A largely helical surface that mixes a few aliphatic side chains with histidines, serines and charged groups poses a chemical problem: a binder must cover the greasy parts without leaving polar atoms buried and unpaired. Here that surface belongs to a DUF7344 domain-containing protein from Natrialbaceae, and the binder is a nanobody.

Target: MSDATGELDTVLELCRVEHRRIVLAILLKDRRALTLNDLTKEIVRHNHRMSITDVPSETVSRIHLSVVHQHVPKLADAKVITYDRERQLVEPTDRLDGLESSLSTIIGLDSDLDILDTG

Starting nanobody: QVQLQESGGGLVQPGGSLRLSCAASGRTSSIDAMSWFRQAPGKEREFVAVAAWRSDVTFYADSVQGRFTVSRDDAKNTVYLQMNSLKPEDTAVYYCAIERLSPSGLLYDYWGQGTQVTVSS

All structures and outcomes are computed, not measured, and real binding may differ. Numbering is sequential along each chain, not by an antibody scheme. Mutations are in the binder, and the residues it touches are the target's. The parent sequence is the best design so far.

Q: Binder Glu99 hydrogen-bonds to target His69, Ser102 grazes Asn37, and the Pro103 backbone bonds to Asn37. Would E99Q+S102G+P103G, in CDR3, be predicted to beat the starting sequence?

A: No, it falls far short. No reliable pose emerges, perhaps because two glycines loosen the loop or glutamine partners His69 less well.

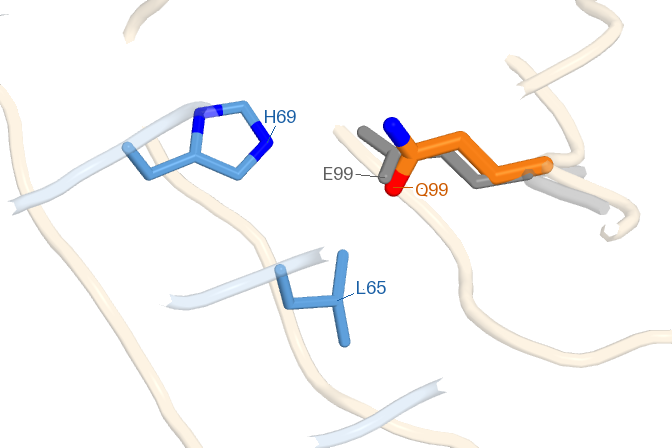
E99Q near target Leu65 and His69, with the old side chain gray, the new orange and target residues blue. Throughout, dashed lines are the polar contacts of just the one model drawn; only those that persist from model to model count as bonds in the text.

Q: Binder Leu101 contacts Val60 and His64, Leu106 contacts His64 and Val68 and backbone-bonds to Gln88, and Asp109 has no steady partner. Is L101I+L106T+D109R expected to outperform the parent sequence?

A: Yes, and it becomes the parent. Ile101 lies against Ser61, His64 and Leu65, while Thr106 and Arg109 only skim the target. Binder Leu107 takes over Val68 and the Gln88 bond, a rearrangement that may outweigh losing Pro103's bond.

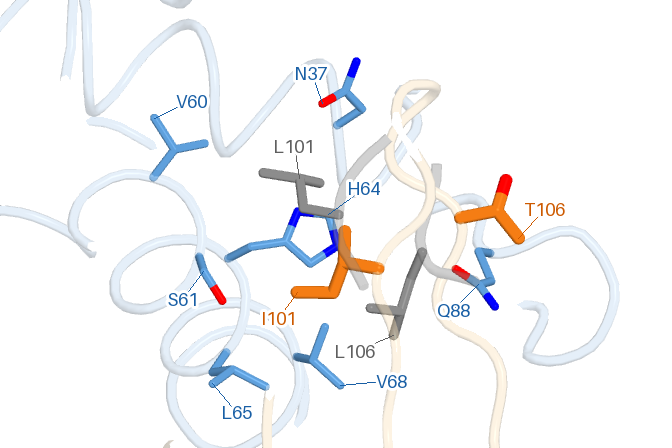
L101I+L106T near target Ser61, His64, Leu65, Val68 and Gln88.

Q: Alongside those Ile101 and Leu107 contacts, the Gly105 backbone bonds to target His64. Would I101L+G105N+L107G be expected to raise or lower binding?

A: Lower it. The pose shifts, Leu101 misses Ser61, Asn105 has no steady contact, and Gly107 merely brushes Gln88. Uncovering target Val68 plausibly contributes.

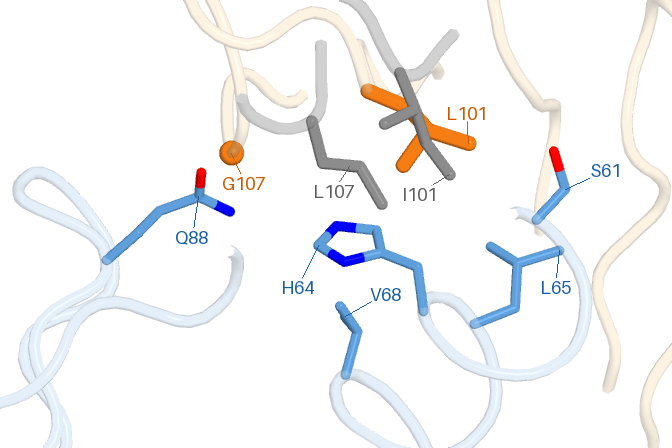
I101L+L107G near target Ser61, His64, Leu65, Val68 and Gln88.

Q: Asp32, in CDR1, hydrogen-bonds to target Ser61, Gly105 bonds to His64, and Thr106 grazes Gln88. How is D32L+G105N+T106I expected to compare with the parent sequence?

A: Binding is predicted to be greatly impaired. Leu32 meets Ser61 and Leu65, which Ile101 loses, Asn105 bonds to Asn37, and Ile106 still grazes Gln88. The new contacts may not repay the lost hydrogen bonds.

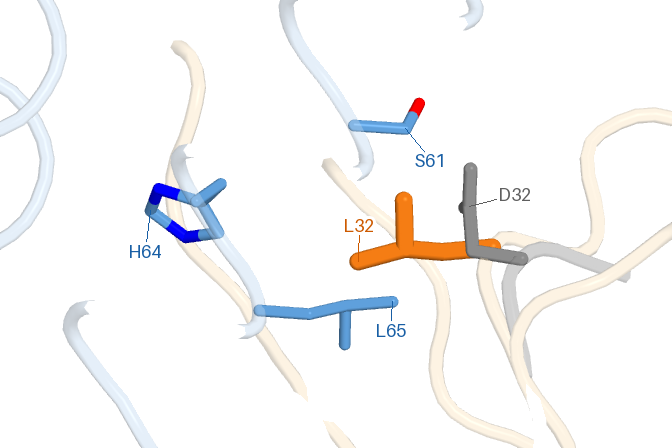
D32L near target Ser61, His64 and Leu65.

Q: Tyr108, in CDR3, makes no lasting target contact. What is the expected outcome of Y108I?

A: Probably unchanged binding, so the parent stays. Isoleucine finds no partner either, which likely explains the indifference.

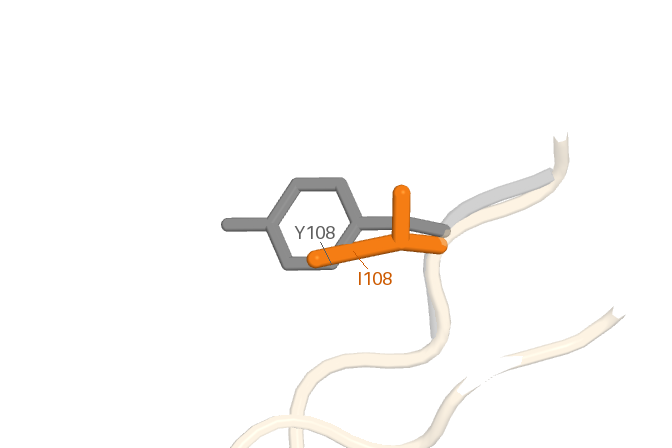
Y108I, with no target residue close enough to draw.

Q: Binder Asp32 bonds to Ser61, Thr106 grazes Gln88, and Leu107 holds Val68 and Gln88. If built, would D32I+T106V+L107F beat the parent sequence?

A: It is predicted to fall short. Ile32 takes Ser61 and Leu65 from Ile101, Val106 has no steady contact, and Phe107 moves to His64. Losing the Ser61 and Gln88 hydrogen bonds is a likely cost.

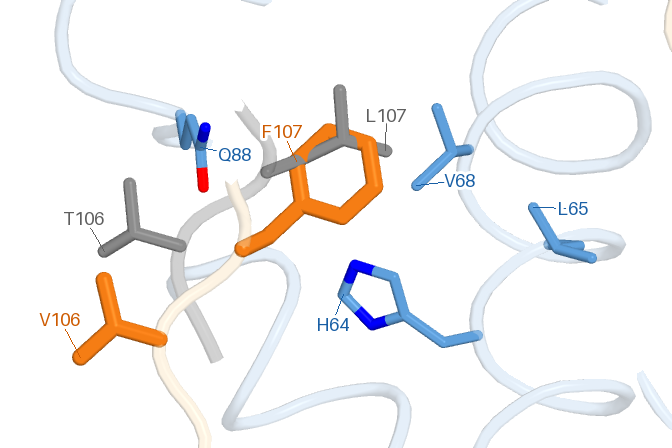
T106V+L107F near target His64, Leu65, Val68 and Gln88.

Q: Binder Asp32, Gly105 and Leu107 hydrogen-bond to Ser61, His64 and Gln88, respectively. Is D32V+G105Q+L107R predicted to outperform the parent sequence?

A: No, it underperforms badly, with no dependable pose. Valine cannot make aspartate's hydrogen bond, and charged arginine probably suits target Val68 poorly.

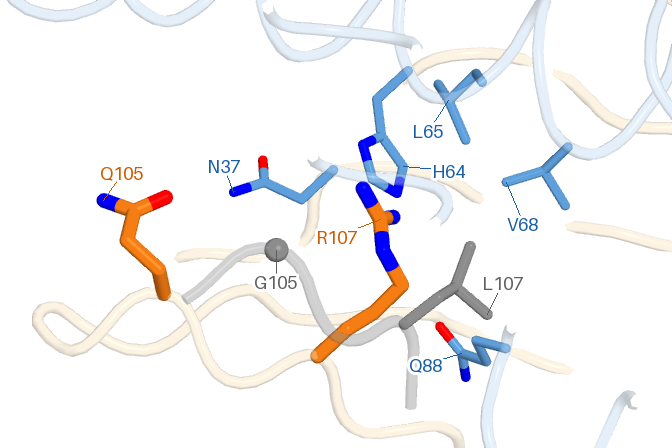
G105Q+L107R laid onto the parent's pose, near target Asn37, His64, Val68 and Gln88.

Q: Ala52, in CDR2, brushes target Leu65, Glu99 bonds to His69, and Arg109 skims Val68 and His69. Should A52E+E99L+R109S raise or lower predicted binding?

A: Lower it sharply. The binder's placement becomes uncertain, possibly because His69 loses its polar partner while a charge arrives beside Leu65.

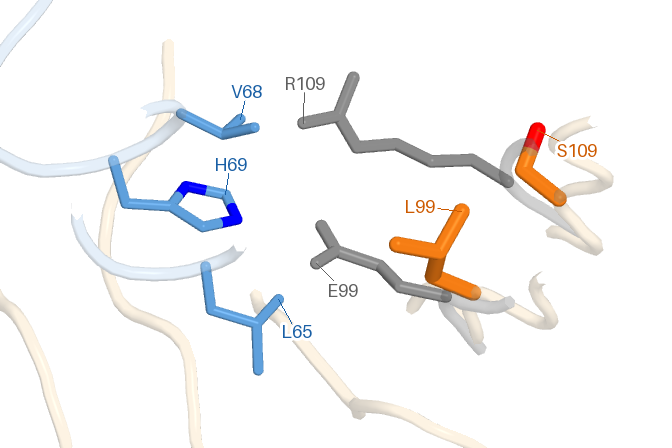
E99L+R109S laid onto the parent's pose, near target Leu65, Val68 and His69.

Q: Binder Ala33 rests on Leu65, Val50 on His69, and Ile101 on Ser61, His64 and Leu65. How should A33Y+V50Q+I101H fare against the parent sequence?

A: Predicted binding is severely impaired, without a credible pose. These larger, more polar side chains may crowd the target helix.

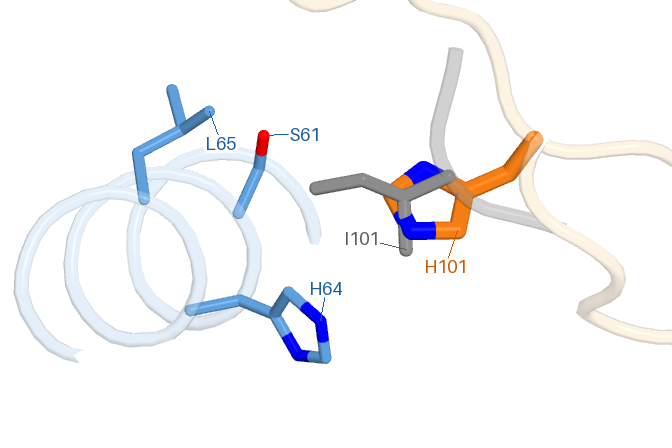
I101H laid onto the parent's pose, near target Ser61, His64 and Leu65.

Q: Binder Phe59 spans Leu65, Ser66, His69 and Gln70, Leu107 covers Val68, and Arg109 skims Val68 and His69. What is the expected outcome of F59A+L107R+R109N?

A: Probably much diminished binding. No pose is convincing, presumably because two nonpolar contacts go at once.

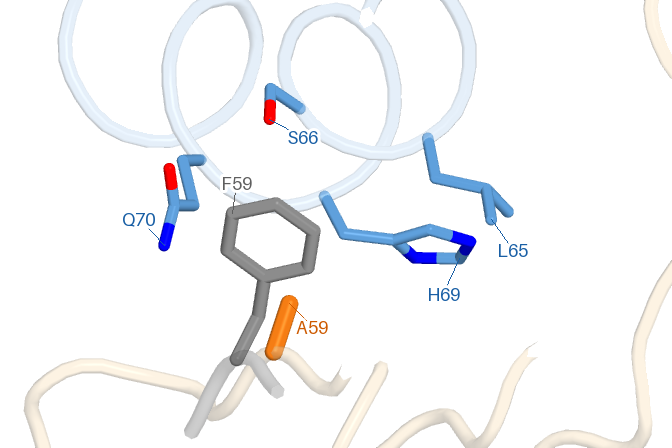
F59A near target Leu65, Ser66, His69 and Gln70.

Q: Binder Val57 leans on Arg62, Phe59 spans the same patch, and Ser104 grazes Asn37. Would V57I+F59L+S104W be expected to beat the parent sequence?

A: Probably not; it falls short. Ile57 adds Glu58 and Ser61, Trp104 only grazes Asn37, and Leu59 trades His69 and Gln70 for Arg62. Losing the aromatic ring may matter, as may the disappearance of Asp32's bond to Ser61.

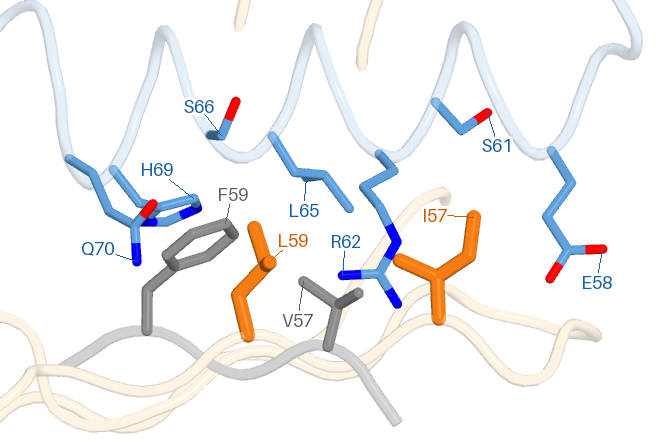
V57I+F59L near target Glu58, Arg62, Leu65, His69 and Gln70.

Q: Binder Thr106 only brushes Gln88. Is T106G predicted to outperform the parent sequence?

A: No, it underperforms. Glycine brushes Gln88 too, so contacts do not explain this; extra loop flexibility might.

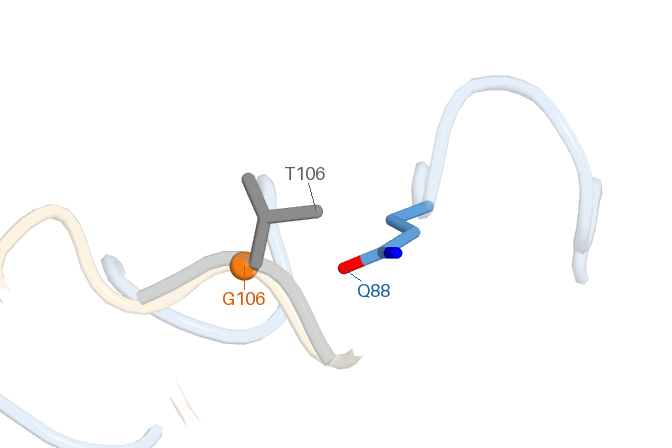
T106G near target Gln88.

Q: Binder Ala33 touches Leu65, Val50 touches His69, and Gly105 bonds to His64. Would A33P+V50A+G105Y be expected to raise or lower binding?

A: Lower it greatly. In a shifted pose, Pro33 meets Ser61 and Leu65, and Tyr105 reaches target Asn37, Lys41 and Ile52. Ala50 scarcely reaches His69 and Phe59 leaves it, suggesting that exposing this histidine is costly.

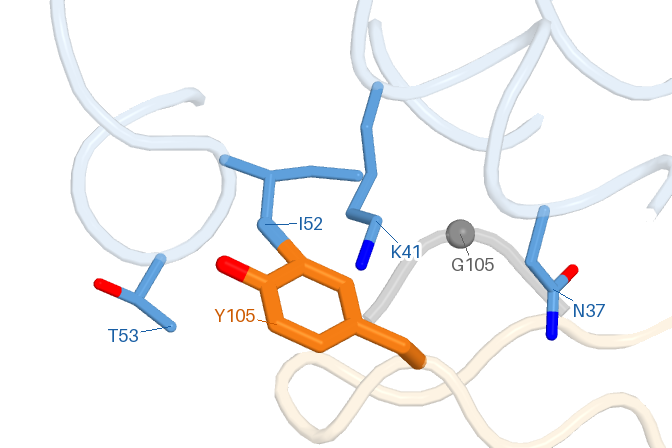
G105Y near target Asn37, Lys41, Ile52 and Thr53, with the parent laid onto the new pose.

Q: Binder Thr28 has no steady partner, Ala52 brushes Leu65, and Val57 leans on Arg62. How should T28I+A52V+V57A compare with the parent sequence?

A: Predicted binding improves, and all three mutations carry forward. Val52 sits against Arg62 and Leu65, Ala57 keeps Arg62, and Ile28 stays free. Fuller packing by Val52 is a plausible cause, though no mutant isolates it.

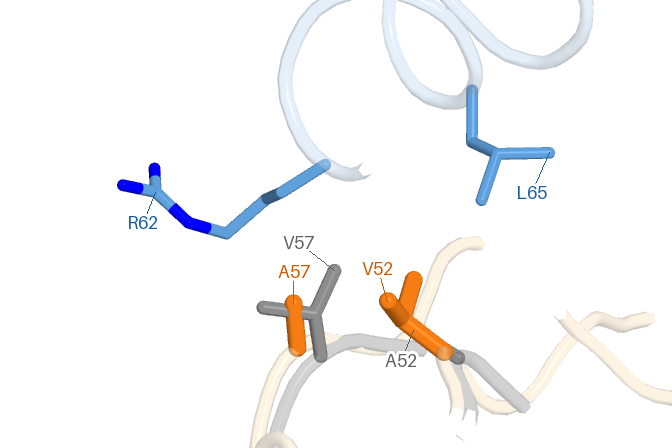
A52V+V57A near target Arg62 and Leu65.

Q: Binder Asp32 bonds to Ser61, Val50 touches His69, and Thr106 grazes Gln88. What is the expected outcome of D32S+V50D+T106Q?

A: Probably far weaker binding, with no trustworthy pose. Burying Asp50 by the histidine that Glu99 already engages may be unfavorable.

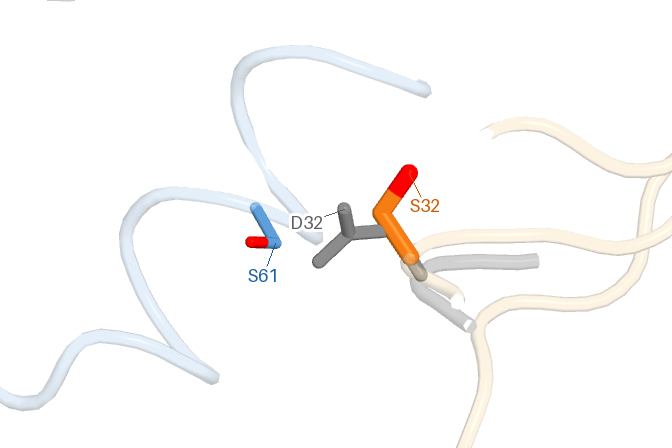
D32S laid onto the parent's pose, near target Ser61.

Q: Binder Ala33 rests on Leu65. If built, would A33G be predicted to beat the parent sequence?

A: Most likely yes, and it becomes the parent. Gly33 only skims Leu65, and both Val52 and Ile101 leave it. Asp32 and Val52 now press against Ser61 in place of Ile101, and the Tyr60 backbone bonds to Gln70. Removing a methyl group may let the target helix settle more comfortably.

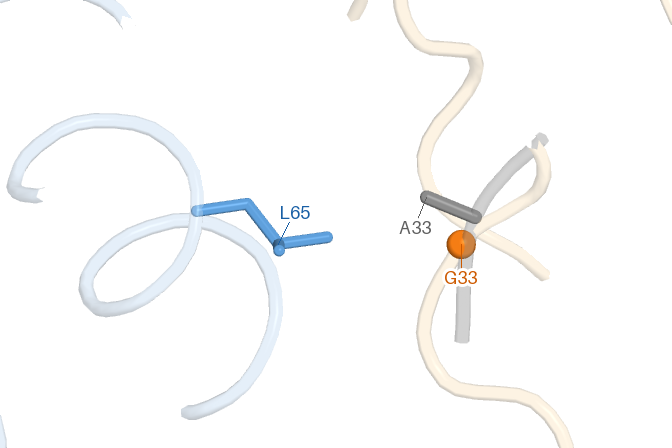
A33G near target Leu65.

Q: Binder Val52 contacts Ser61 and Arg62, Gly105 now skims Asn37 and His64, and Thr106 grazes Gln88. Is V52E+G105Y+T106E expected to outperform the parent sequence?

A: No, it underperforms by a wide margin and cannot be placed reliably. Despite nearby target Arg62, glutamate may fit this packed position poorly, and tyrosine may distort CDR3.

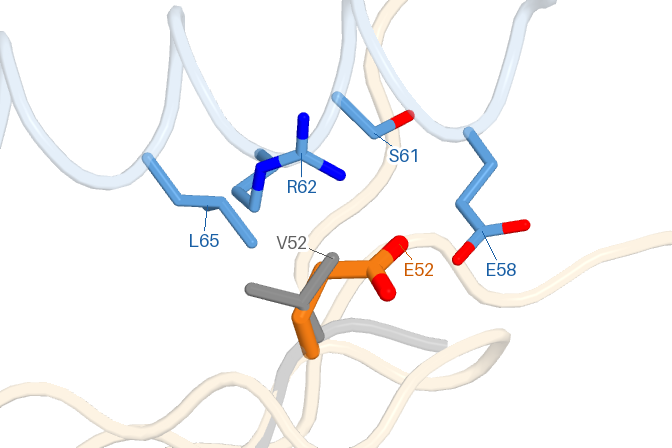
V52E near target Glu58, Ser61, Arg62 and Leu65.

Q: Binder Val52 contacts Ser61 and Arg62, Ile101 contacts His64, and Leu107 holds Val68 and Gln88. Should V52L+I101F+L107F raise or lower predicted binding?

A: Lower it steeply, leaving no clear pose. All three stay hydrophobic, so size or shape is the likely problem.

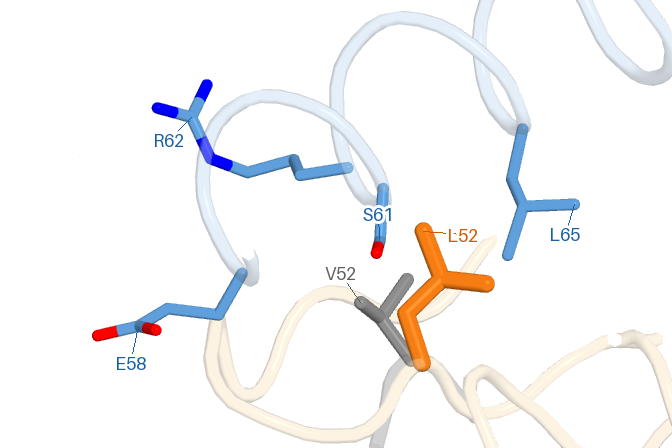
V52L laid onto the parent's pose, near target Glu58, Ser61, Arg62 and Leu65.

The best design carries T28I+A33G+A52V+V57A+L101I+L106T+D109R. It has a confidently modelled interface and is predicted to bind far better than the start.

Final nanobody: QVQLQESGGGLVQPGGSLRLSCAASGRISSIDGMSWFRQAPGKEREFVAVAVWRSDATFYADSVQGRFTVSRDDAKNTVYLQMNSLKPEDTAVYYCAIERISPSGTLYRYWGQGTQVTVSS

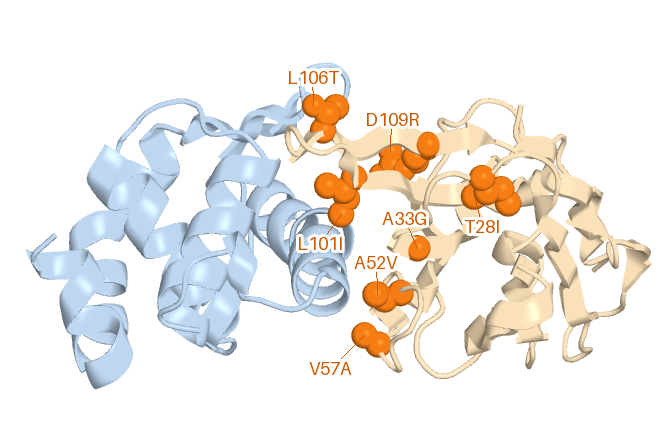
The final complex, with the target pale blue, the binder pale orange and side chains changed from the start as orange spheres.

The predictions favor compact nonpolar packing along the target helix, secured by hydrogen bonds from binder Asp32 to Ser61 and Glu99 to His69. Binder Phe47 and Val50 cover His69, aromatic Phe59 covers Leu65, Ser66 and Gln70, and aliphatic Val52, Ile101 and Leu107 meet Arg62, His64 and Val68, respectively. Framework Glu44 and Asp62 form salt bridges with target Arg85 and Lys74, while backbone bonds reach Asn37, Gln70 and Gln88.

On the binder, they favor glycine at 33 and 105, and threonine over glycine at 106. They disfavor replacing the acids at 32 and 99, or adding bulk or charge at 50, 52, 101 and 107, although those warnings, like the preference at 105, rest on combined mutations.